# Side-chain replacements in a nanobody against a glutamine amidotransferase domain-containing protein

A tryptophan on a strand, with a helix and a loop nearby, marked the site studied here. The target was a glutamine amidotransferase domain-containing protein from a Candidatus Rokubacteria bacterium, possibly a single domain of it, and the binder was a 124-residue nanobody. None of the binders was made or assayed; all structures and binding effects were computed.

Target sequence: MEVARVGIVGDFDAGYEIHHTSDRALAQLGLRPQWVASSEVSAQRPEERLAGYAGLLIAPASRPYRSIAGVHAAIRFARERGVPLVGT

Starting nanobody: QVQLQESGGGLVQTGGSLRLSCKASGRTDLLGSMAWSRQAPGKQREFVASIDLYDGDTYYSGSVKGRFTVSRDNAKETVYLQMNDLKPEDSAVYYCAASYATYEGRGDYPYYYWGRGTQVTVSS

Predicted structure:
């Protein structure tokens, strides 16, 4: 049985401890955290990158997202498909 | 807290082989990925290889693909880098790295935990 994957939508910054804390928290819950850069989420076809996650987490930004449109599309995708979403 | 300790570096002739080890200690049960990077003097640190600890998928930089192999033990506490057909340009300090998360389909992303490094020197 595969461990449930949670997509962390945002732009990982190794110097921003909250990104690491988010990774650790998801792993402690027994989930498989996977980062998805904001720029990798298509505004037109977000399912191409986001299908298959059991849930999404919108990561807090240390600086402006590379693609705010990608973040908005991820939120829309979760709402329209009934995928659990946590935002900060 | 996770601590990483590399070993197995040394001096080897061109065409030779070395096997590096990275032992993780501390809260290692939650790690999702481990990787090797390297840095030669005056150069930027570059990705070498990684392994996804959930499914065992491996990733390699183009410069080492076919010559290097990353693997892990069954307990996921030690990751290895088998380096074959070594060349002078492989000379560098090799660092082990780890994170709780992965990126699907790639291994060349920033890692959070880092070891102190082990020197590999390939003589011509």
């Amino acid at each position: 049985m595969e461990v449930a994957r949670v997509g962390i939508v945002g732009d990982f910054d190794a110097g921003y401890e909250i990104h690491h804390t988010s990774d650790r928290a998801l792993a402690q819950l027994g989930l498989r955290p996977q980062w998805v850069a904001s720029s990798e989420v298509s505004a037109q076809r977000p399912e191409e990158r986001l299908a298959g996650y059991a849930g999404l987490l919108i990561a807090p930004a240390s600086r402006p997202y590379r693609s705010i449109a990608g973040v908005h599309a991820a939120i829309r995708f979760a709402r329209e498909r009934g995928v659990p979403l946590v935002g900060t | 807290q996770v601590q990483l300790q590399e070993s197995g570096g040394g001096l080897v002739q061109t065409g030779g082989s070395l096997r590096l080890s990275c032992k993780a200690s501390g809260r290692t049960d939650l790690l999702g990925s481990m990787a090797w990077s390297r840095q030669a003097p005056g150069k930027q640190r570059e990705f070498v290889a990684s392994i996804d600890l959930y499914d065992g998928d491996t990733y390699y930089s183009g410069s080492v693909k076919g010559r290097f192999t990353v693997s892990r033990d069954n307990a996921k506490e030690t990751v290895y880098l088998q380096m074959n057909d070594l060349k002078p340009e492989d000379s560098a300090v090799y660092y082990c790295a780890a994170s709780y998360a992965t990126y699907e389909g790639r291994g060349d992303y920033p890692y959070y935990y880092w070891g102190r490094g082990t020197q590999v020197t390939v003589s011509s």

Residues were numbered sequentially along each chain, without an antibody numbering scheme. In the starting model, the binder's CDR3 formed backbone hydrogen bonds with the target strand at P33 and W35. It also reached target F12 in the loop, H20, D23, R24 and A27 on the helix, and the charged R5, E40 and R49. The binder's CDR2 met target R32, and its CDR1 touched target A27 and Q28. Each variant carried one replacement and was compared with the parent, the best design up to that point.

## E to L at position 104

The variant with E to L at position 104 showed improved predicted binding to the target. In CDR3, E104 had formed salt bridges with target R5 and R49. Leucine gave these up, rested against target Q34, V36 and R49, and made a backbone hydrogen bond with target W35. Nonpolar contact may have been worth more here than charge pairing, which competes with water. The variant became the parent.

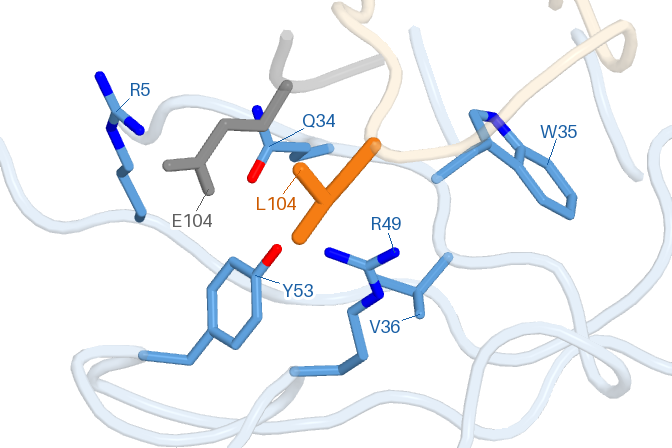
E to L at position 104 near target R5, Q34, W35, V36 and R49, with the old side chain gray, the new one orange and target residues blue. Each close-up shows one of several predicted models, with close polar atoms joined by dashes; the description keeps to bonds found in a majority of the models.

## P to I at position 110

When introduced into this parent, P to I at position 110 improved predicted binding. The CDR3 proline had touched only target F12, whereas isoleucine reached W35 too, plausibly because its longer hydrophobic side chain spanned the two rings. Binder Y103 gained contact and a hydrogen bond with target E40, and binder Y113 a hydrogen bond with target H20. Binder L104 lost its V36 contact and its backbone bond to W35. The replacement was carried forward.

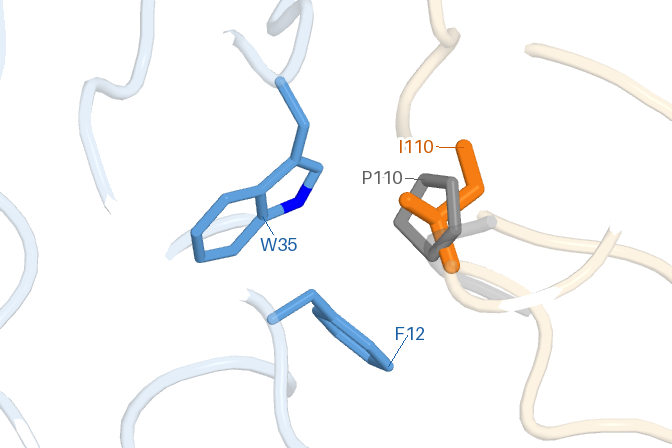
P to I at position 110, with target F12 and W35.

## Y to F at position 112

Y to F at position 112 was tried, and modelled binding held about steady. This CDR3 tyrosine had lain against target A14 and H20, and phenylalanine kept only the H20 contact. The hydroxyl and the A14 contact therefore seemed dispensable. The parent was retained.

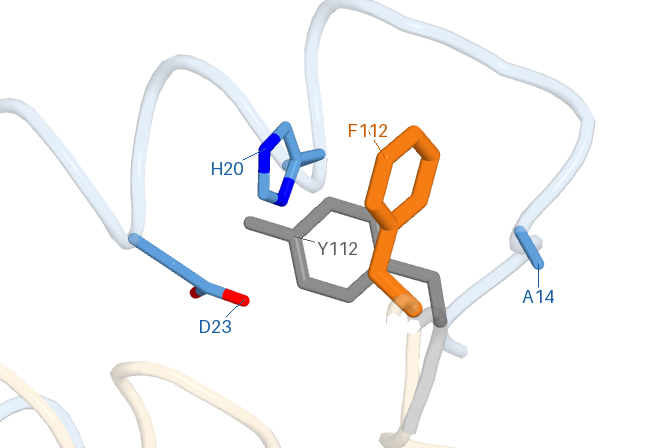
Y to F at position 112, with target A14, H20 and D23.

## Y to R at position 111

Given Y to R at position 111, the binder was expected to bind far worse. Y111, in CDR3, had only grazed target F12, yet the arginine variant could not be placed reliably on the target. So slight a contact did not explain the loss, and the tyrosine may instead have supported the loop's shape. The variant was dropped.

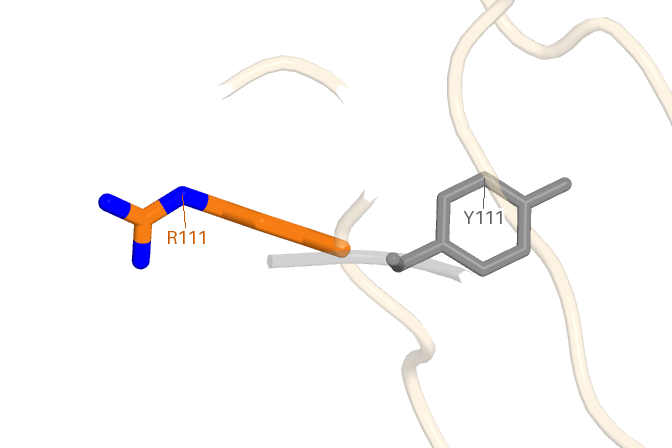
Y to R at position 111, with no target residue near enough to be drawn.

## Y to L at position 112

The main effect of Y to L at position 112 was a weaker predicted interaction. Like phenylalanine, leucine kept contact with target H20 and lost A14. This time, however, binder Y100 lost its contact with H20, and binder Y113 its hydrogen bond to it. A flat ring at 112 apparently helped to arrange these neighbors around the histidine. The parent was unchanged.

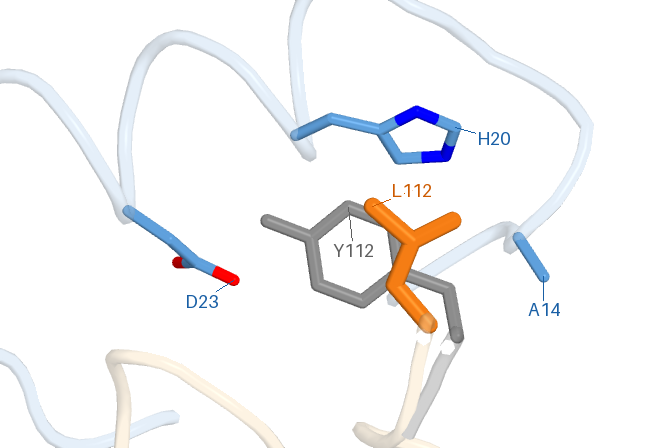
Y to L at position 112, with target A14, H20 and D23.

## Y to L at position 100

The variant with Y to L at position 100 showed greatly reduced predicted binding and was discarded. In the parent, this CDR3 tyrosine lay along the target helix against H20, D23 and R24. Leucine yielded no dependable model of the complex. A broad ring was probably better suited to covering this polar helical face.

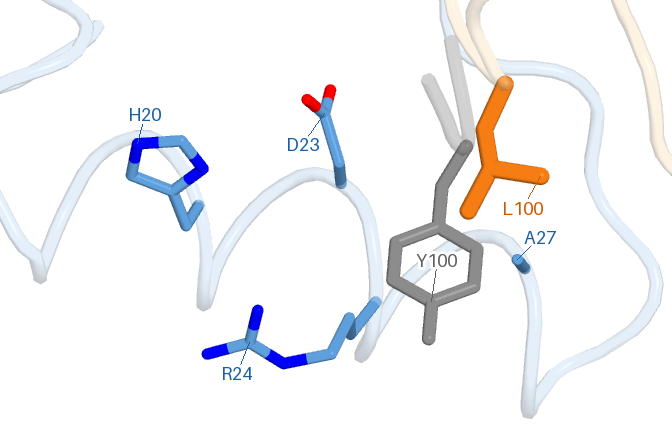
Y to L at position 100, with target H20, D23, R24 and A27.

## Y to I at position 100

Introduced into the same parent, Y to I at position 100 impaired predicted binding. Isoleucine still touched target D23 and R24 but no longer reached H20. Binder L30 lost target Q28, and target F12 exchanged contact with binder Y109 for contact with Y112. Both aliphatic replacements thus pointed to a preference for the ring, although the contacts did not explain why isoleucine cost less than leucine. Y100 was kept.

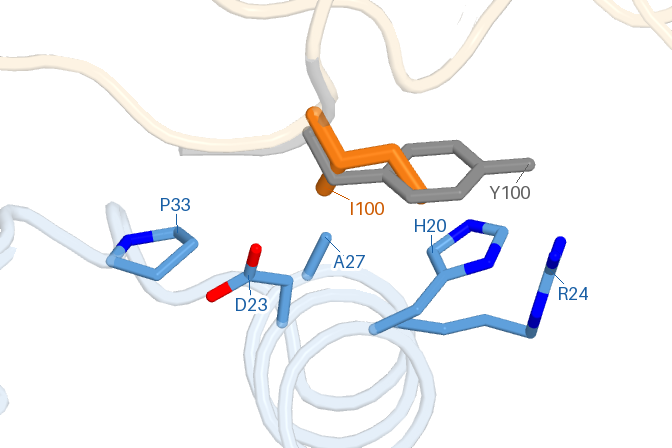
Y to I at position 100, with target H20, D23, R24, A27 and P33.

## Y to D at position 109

Y to D at position 109 was tried, and binding stayed about level in the model. The CDR3 tyrosine had rested on target F12, while aspartate formed a salt bridge with target R66 instead. The charge pair may have offset the lost ring contact, or neither may have contributed much. The replacement was not adopted.

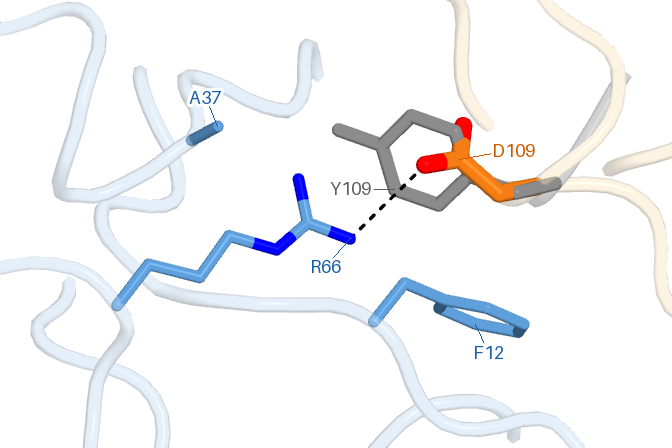
Y to D at position 109, with target F12, A37 and R66.

## Y to E at position 54

With Y to E at position 54, the binder was predicted to bind much worse. Y54, in CDR2, had lain against target R32. Glutamate stayed in contact but formed no salt bridge, although binder D55 gained one with target R5. An aromatic face can stack against arginine, and an acid beside binder D52 and D55 evidently made a poor substitute. The variant was set aside.

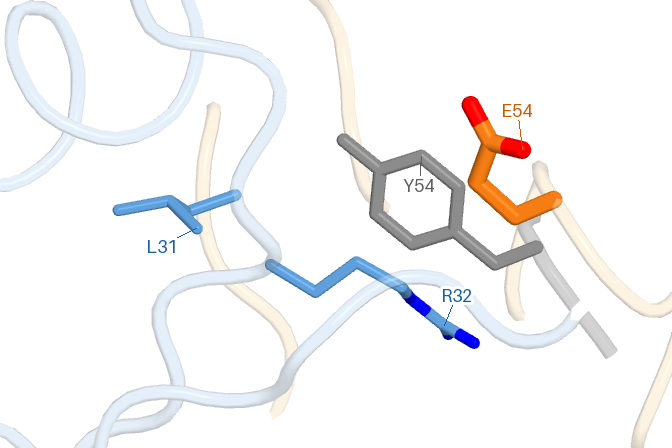
Y to E at position 54, with target L31 and R32.

## I to V at position 110

The chief consequence of I to V at position 110 was a sharply weaker predicted interaction. Valine, one carbon smaller, lost target F12 and W35 and touched A14 instead. Binder Y103 let go of target E40, and binder L104 lost target R49 while regaining its backbone bond to W35. As with proline, the side chain seemed too short to reach the tryptophan. I110 was retained.

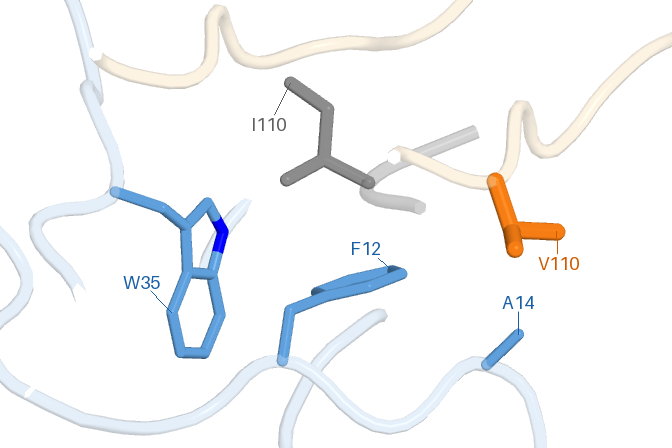
I to V at position 110, with target F12, A14 and W35.

## Y to Q at position 112

The variant with Y to Q at position 112 showed reduced predicted binding and was not kept. Glutamine touched target H20 but not A14. Binder Y100 lost H20 and picked up target A27, and the hydrogen bond from binder Y113 to H20 disappeared. A polar side chain thus caused the same losses around H20 as leucine, suggesting that the ring was what mattered.

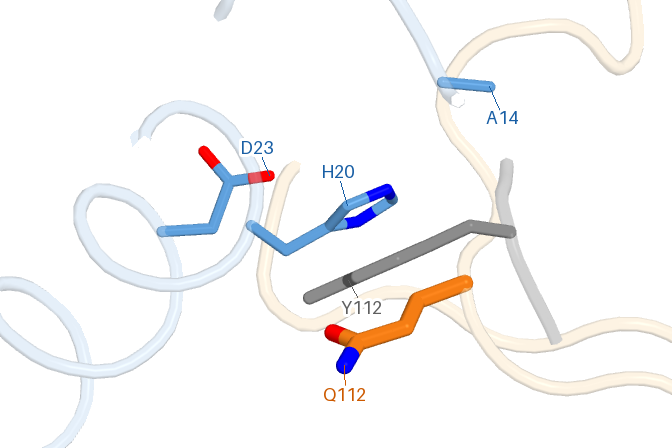
Y to Q at position 112, with target A14, H20 and D23.

## Y to S at position 111

Once introduced, Y to S at position 111 severely impaired predicted binding. The tyrosine's marginal contact with target F12 again offered no explanation, and the variant's placement on the target was uncertain. Since small, neutral serine fared as poorly as long, charged arginine, removal of the tyrosine was the likelier cause. The parent stood.

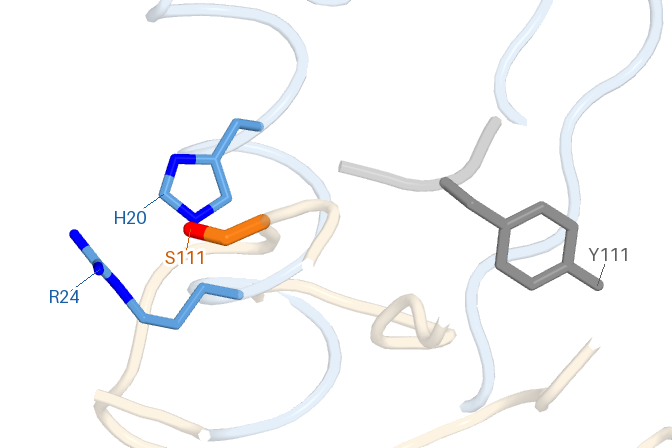
Y to S at position 111, with the variant laid onto the parent's pose near target H20 and R24.

## T to V at position 102

T to V at position 102 was tried, with little change in computed binding. Valine, similar in shape to threonine, preserved this CDR3 residue's backbone hydrogen bonds with target P33 and W35 but lost the hydrogen bond to Q34. Binder D55 gained a salt bridge with target R5, and binder L104 lost target R49. The backbone pairing appeared to matter more than the hydroxyl. T102 remained in the parent.

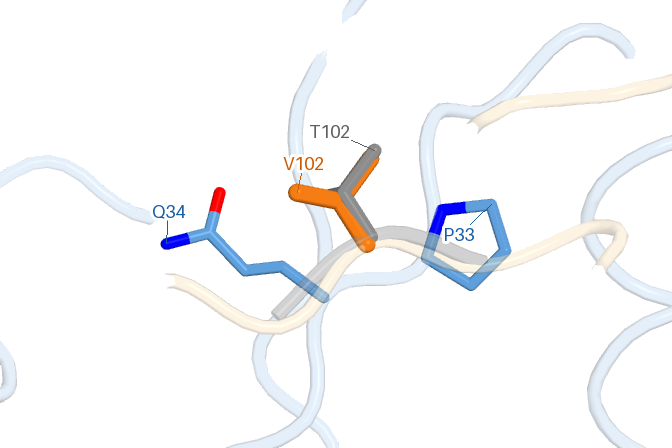
T to V at position 102, with target P33 and Q34.

## Y to R at position 54

Given Y to R at position 54, the binder was expected to bind far worse. The tyrosine had lain against target R32, and with arginine no trustworthy arrangement of the complex emerged. Repulsion from R32 may have contributed, but the opposite charge had also fared badly, so loss of the ring was the simpler explanation. Y54 was kept.

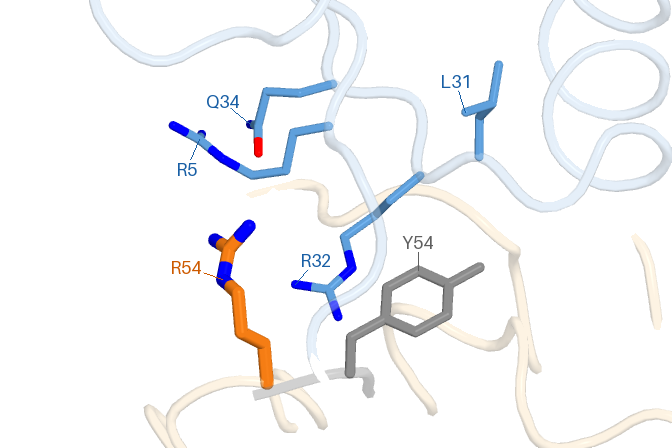
Y to R at position 54, with target R5, L31, R32 and Q34.

## A to W at position 101

The central finding for A to W at position 101 was a greatly weakened predicted interaction. This CDR3 alanine had fitted between target D23 on the helix and P33 on the strand. The tryptophan variant settled into no reliable binding position, probably because the space was too small for its side chain. It was discarded.

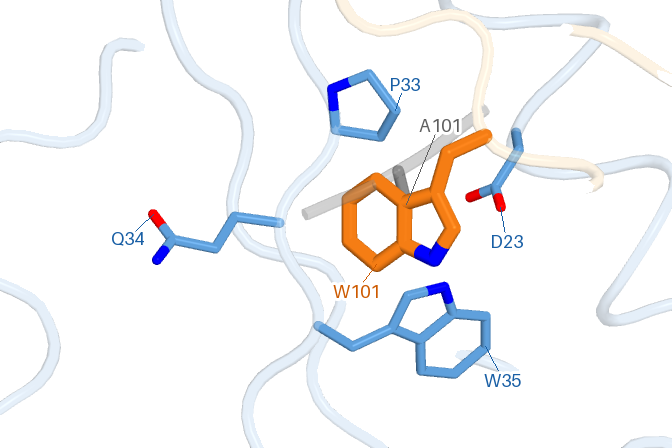
A to W at position 101, with target D23, P33, Q34 and W35.

## Y to H at position 109

The variant with Y to H at position 109 showed improved predicted binding. Tyrosine had rested on target F12, whereas the smaller histidine only brushed it, so the contacts did not account for the gain. Together with the neutral aspartate result, this suggested that close contact with F12 was unnecessary at this position. The variant became the parent.

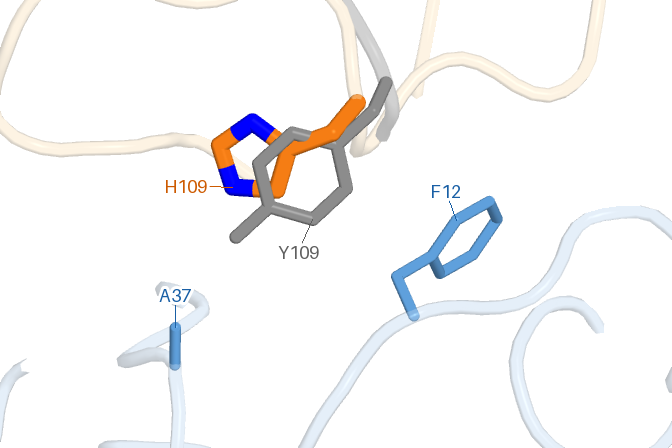
Y to H at position 109, with target F12 and A37.

## I to T at position 110

When introduced into the new parent, I to T at position 110 strongly impaired predicted binding. Isoleucine had pressed against target W35, but threonine merely skimmed F12 and A14. Binder Y103 moved from target E40 to F12 and W35, binder L104 gained target Q34, and binder Y113 lost its hydrogen bond to target H20. The similar outcome with nonpolar valine suggested that insufficient reach mattered more than polarity. I110 was retained.

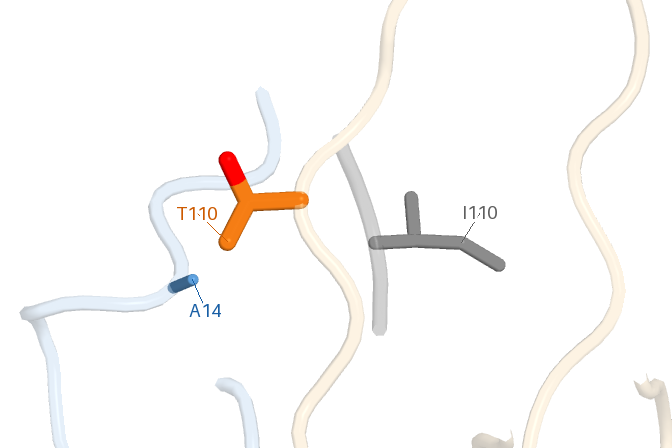
I to T at position 110 near target A14, with the parent laid onto the variant's pose.

## Y to F at position 112, with H109 present

Y to F at position 112 was tried in this parent too, and modelled binding again held roughly steady. Phenylalanine kept target H20 and lost A14, while binder D55 gained a salt bridge with target R5. The ring alone once more appeared sufficient. The parent was unchanged.

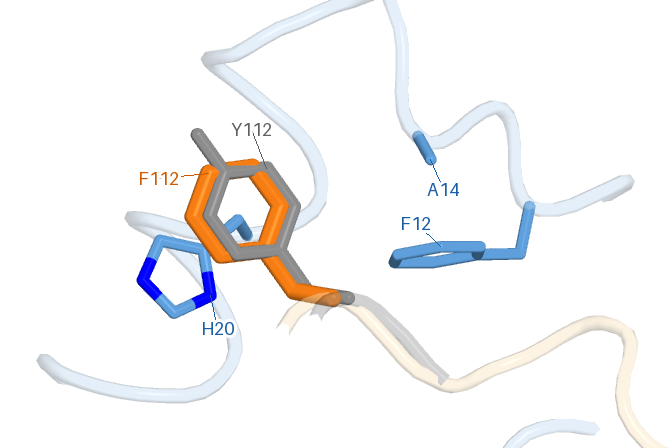
Y to F at position 112, with target F12, A14 and H20.

## T to R at position 102

With T to R at position 102, the binder was predicted to bind far worse. Threonine had hydrogen-bonded to target Q34 and paired its backbone with P33 and W35. The arginine variant could not be positioned with confidence. Because valine had been tolerated, the likely causes were arginine's length or its charge near target R49. The variant was dropped.

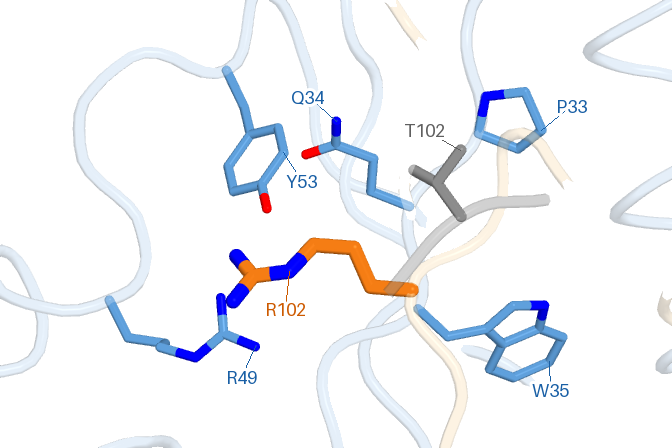
T to R at position 102, with target P33, Q34, W35, R49 and Y53.

## Final design

The best design combined E to L at position 104, P to I at position 110 and Y to H at position 109. It was predicted to bind far better than the starting nanobody, and its interface was modelled with confidence.

Final nanobody: QVQLQESGGGLVQTGGSLRLSCKASGRTDLLGSMAWSRQAPGKQREFVASIDLYDGDTYYSGSVKGRFTVSRDNAKETVYLQMNDLKPEDSAVYYCAASYATYLGRGDHIYYYWGRGTQVTVSS

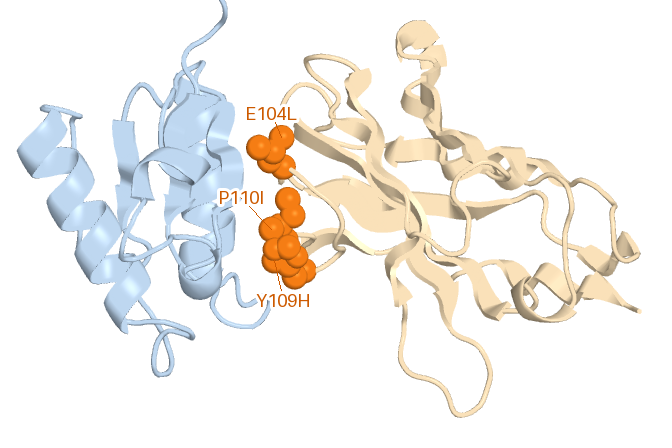
The whole final complex, with the target pale blue, the binder pale orange and side chains differing from the start as orange spheres.

## What the predictions favored at this site

The predictions favored a CDR3 paired with the target strand, with compact side chains at the pairing site: alanine at binder position 101, and threonine or valine at 102. Nearby, they preferred leucine to glutamate at 104, beside target R49, and isoleucine at 110, which reached target W35. Histidine did best of the residues tried at 109, for unclear reasons.

Aromatic rings were favored at binder position 100 along the target helix, at 112 beside target H20, where phenylalanine also served, and at 54 against target R32. Tyrosine was also preferred at 111 despite little direct contact. The hydrogen bonds from binder Y103 to target E40 and from Y113 to H20 accompanied the best designs, although neither position was varied.

The predictions disfavored replacing the rings at 54, 100, 111 or 112 with nonaromatic residues, shortening the side chain at 110, and placing bulky residues at 101 or 102. New salt bridges to target R5 or R66 never coincided with a predicted gain, so fit appeared to count for more at this site than added charge pairing.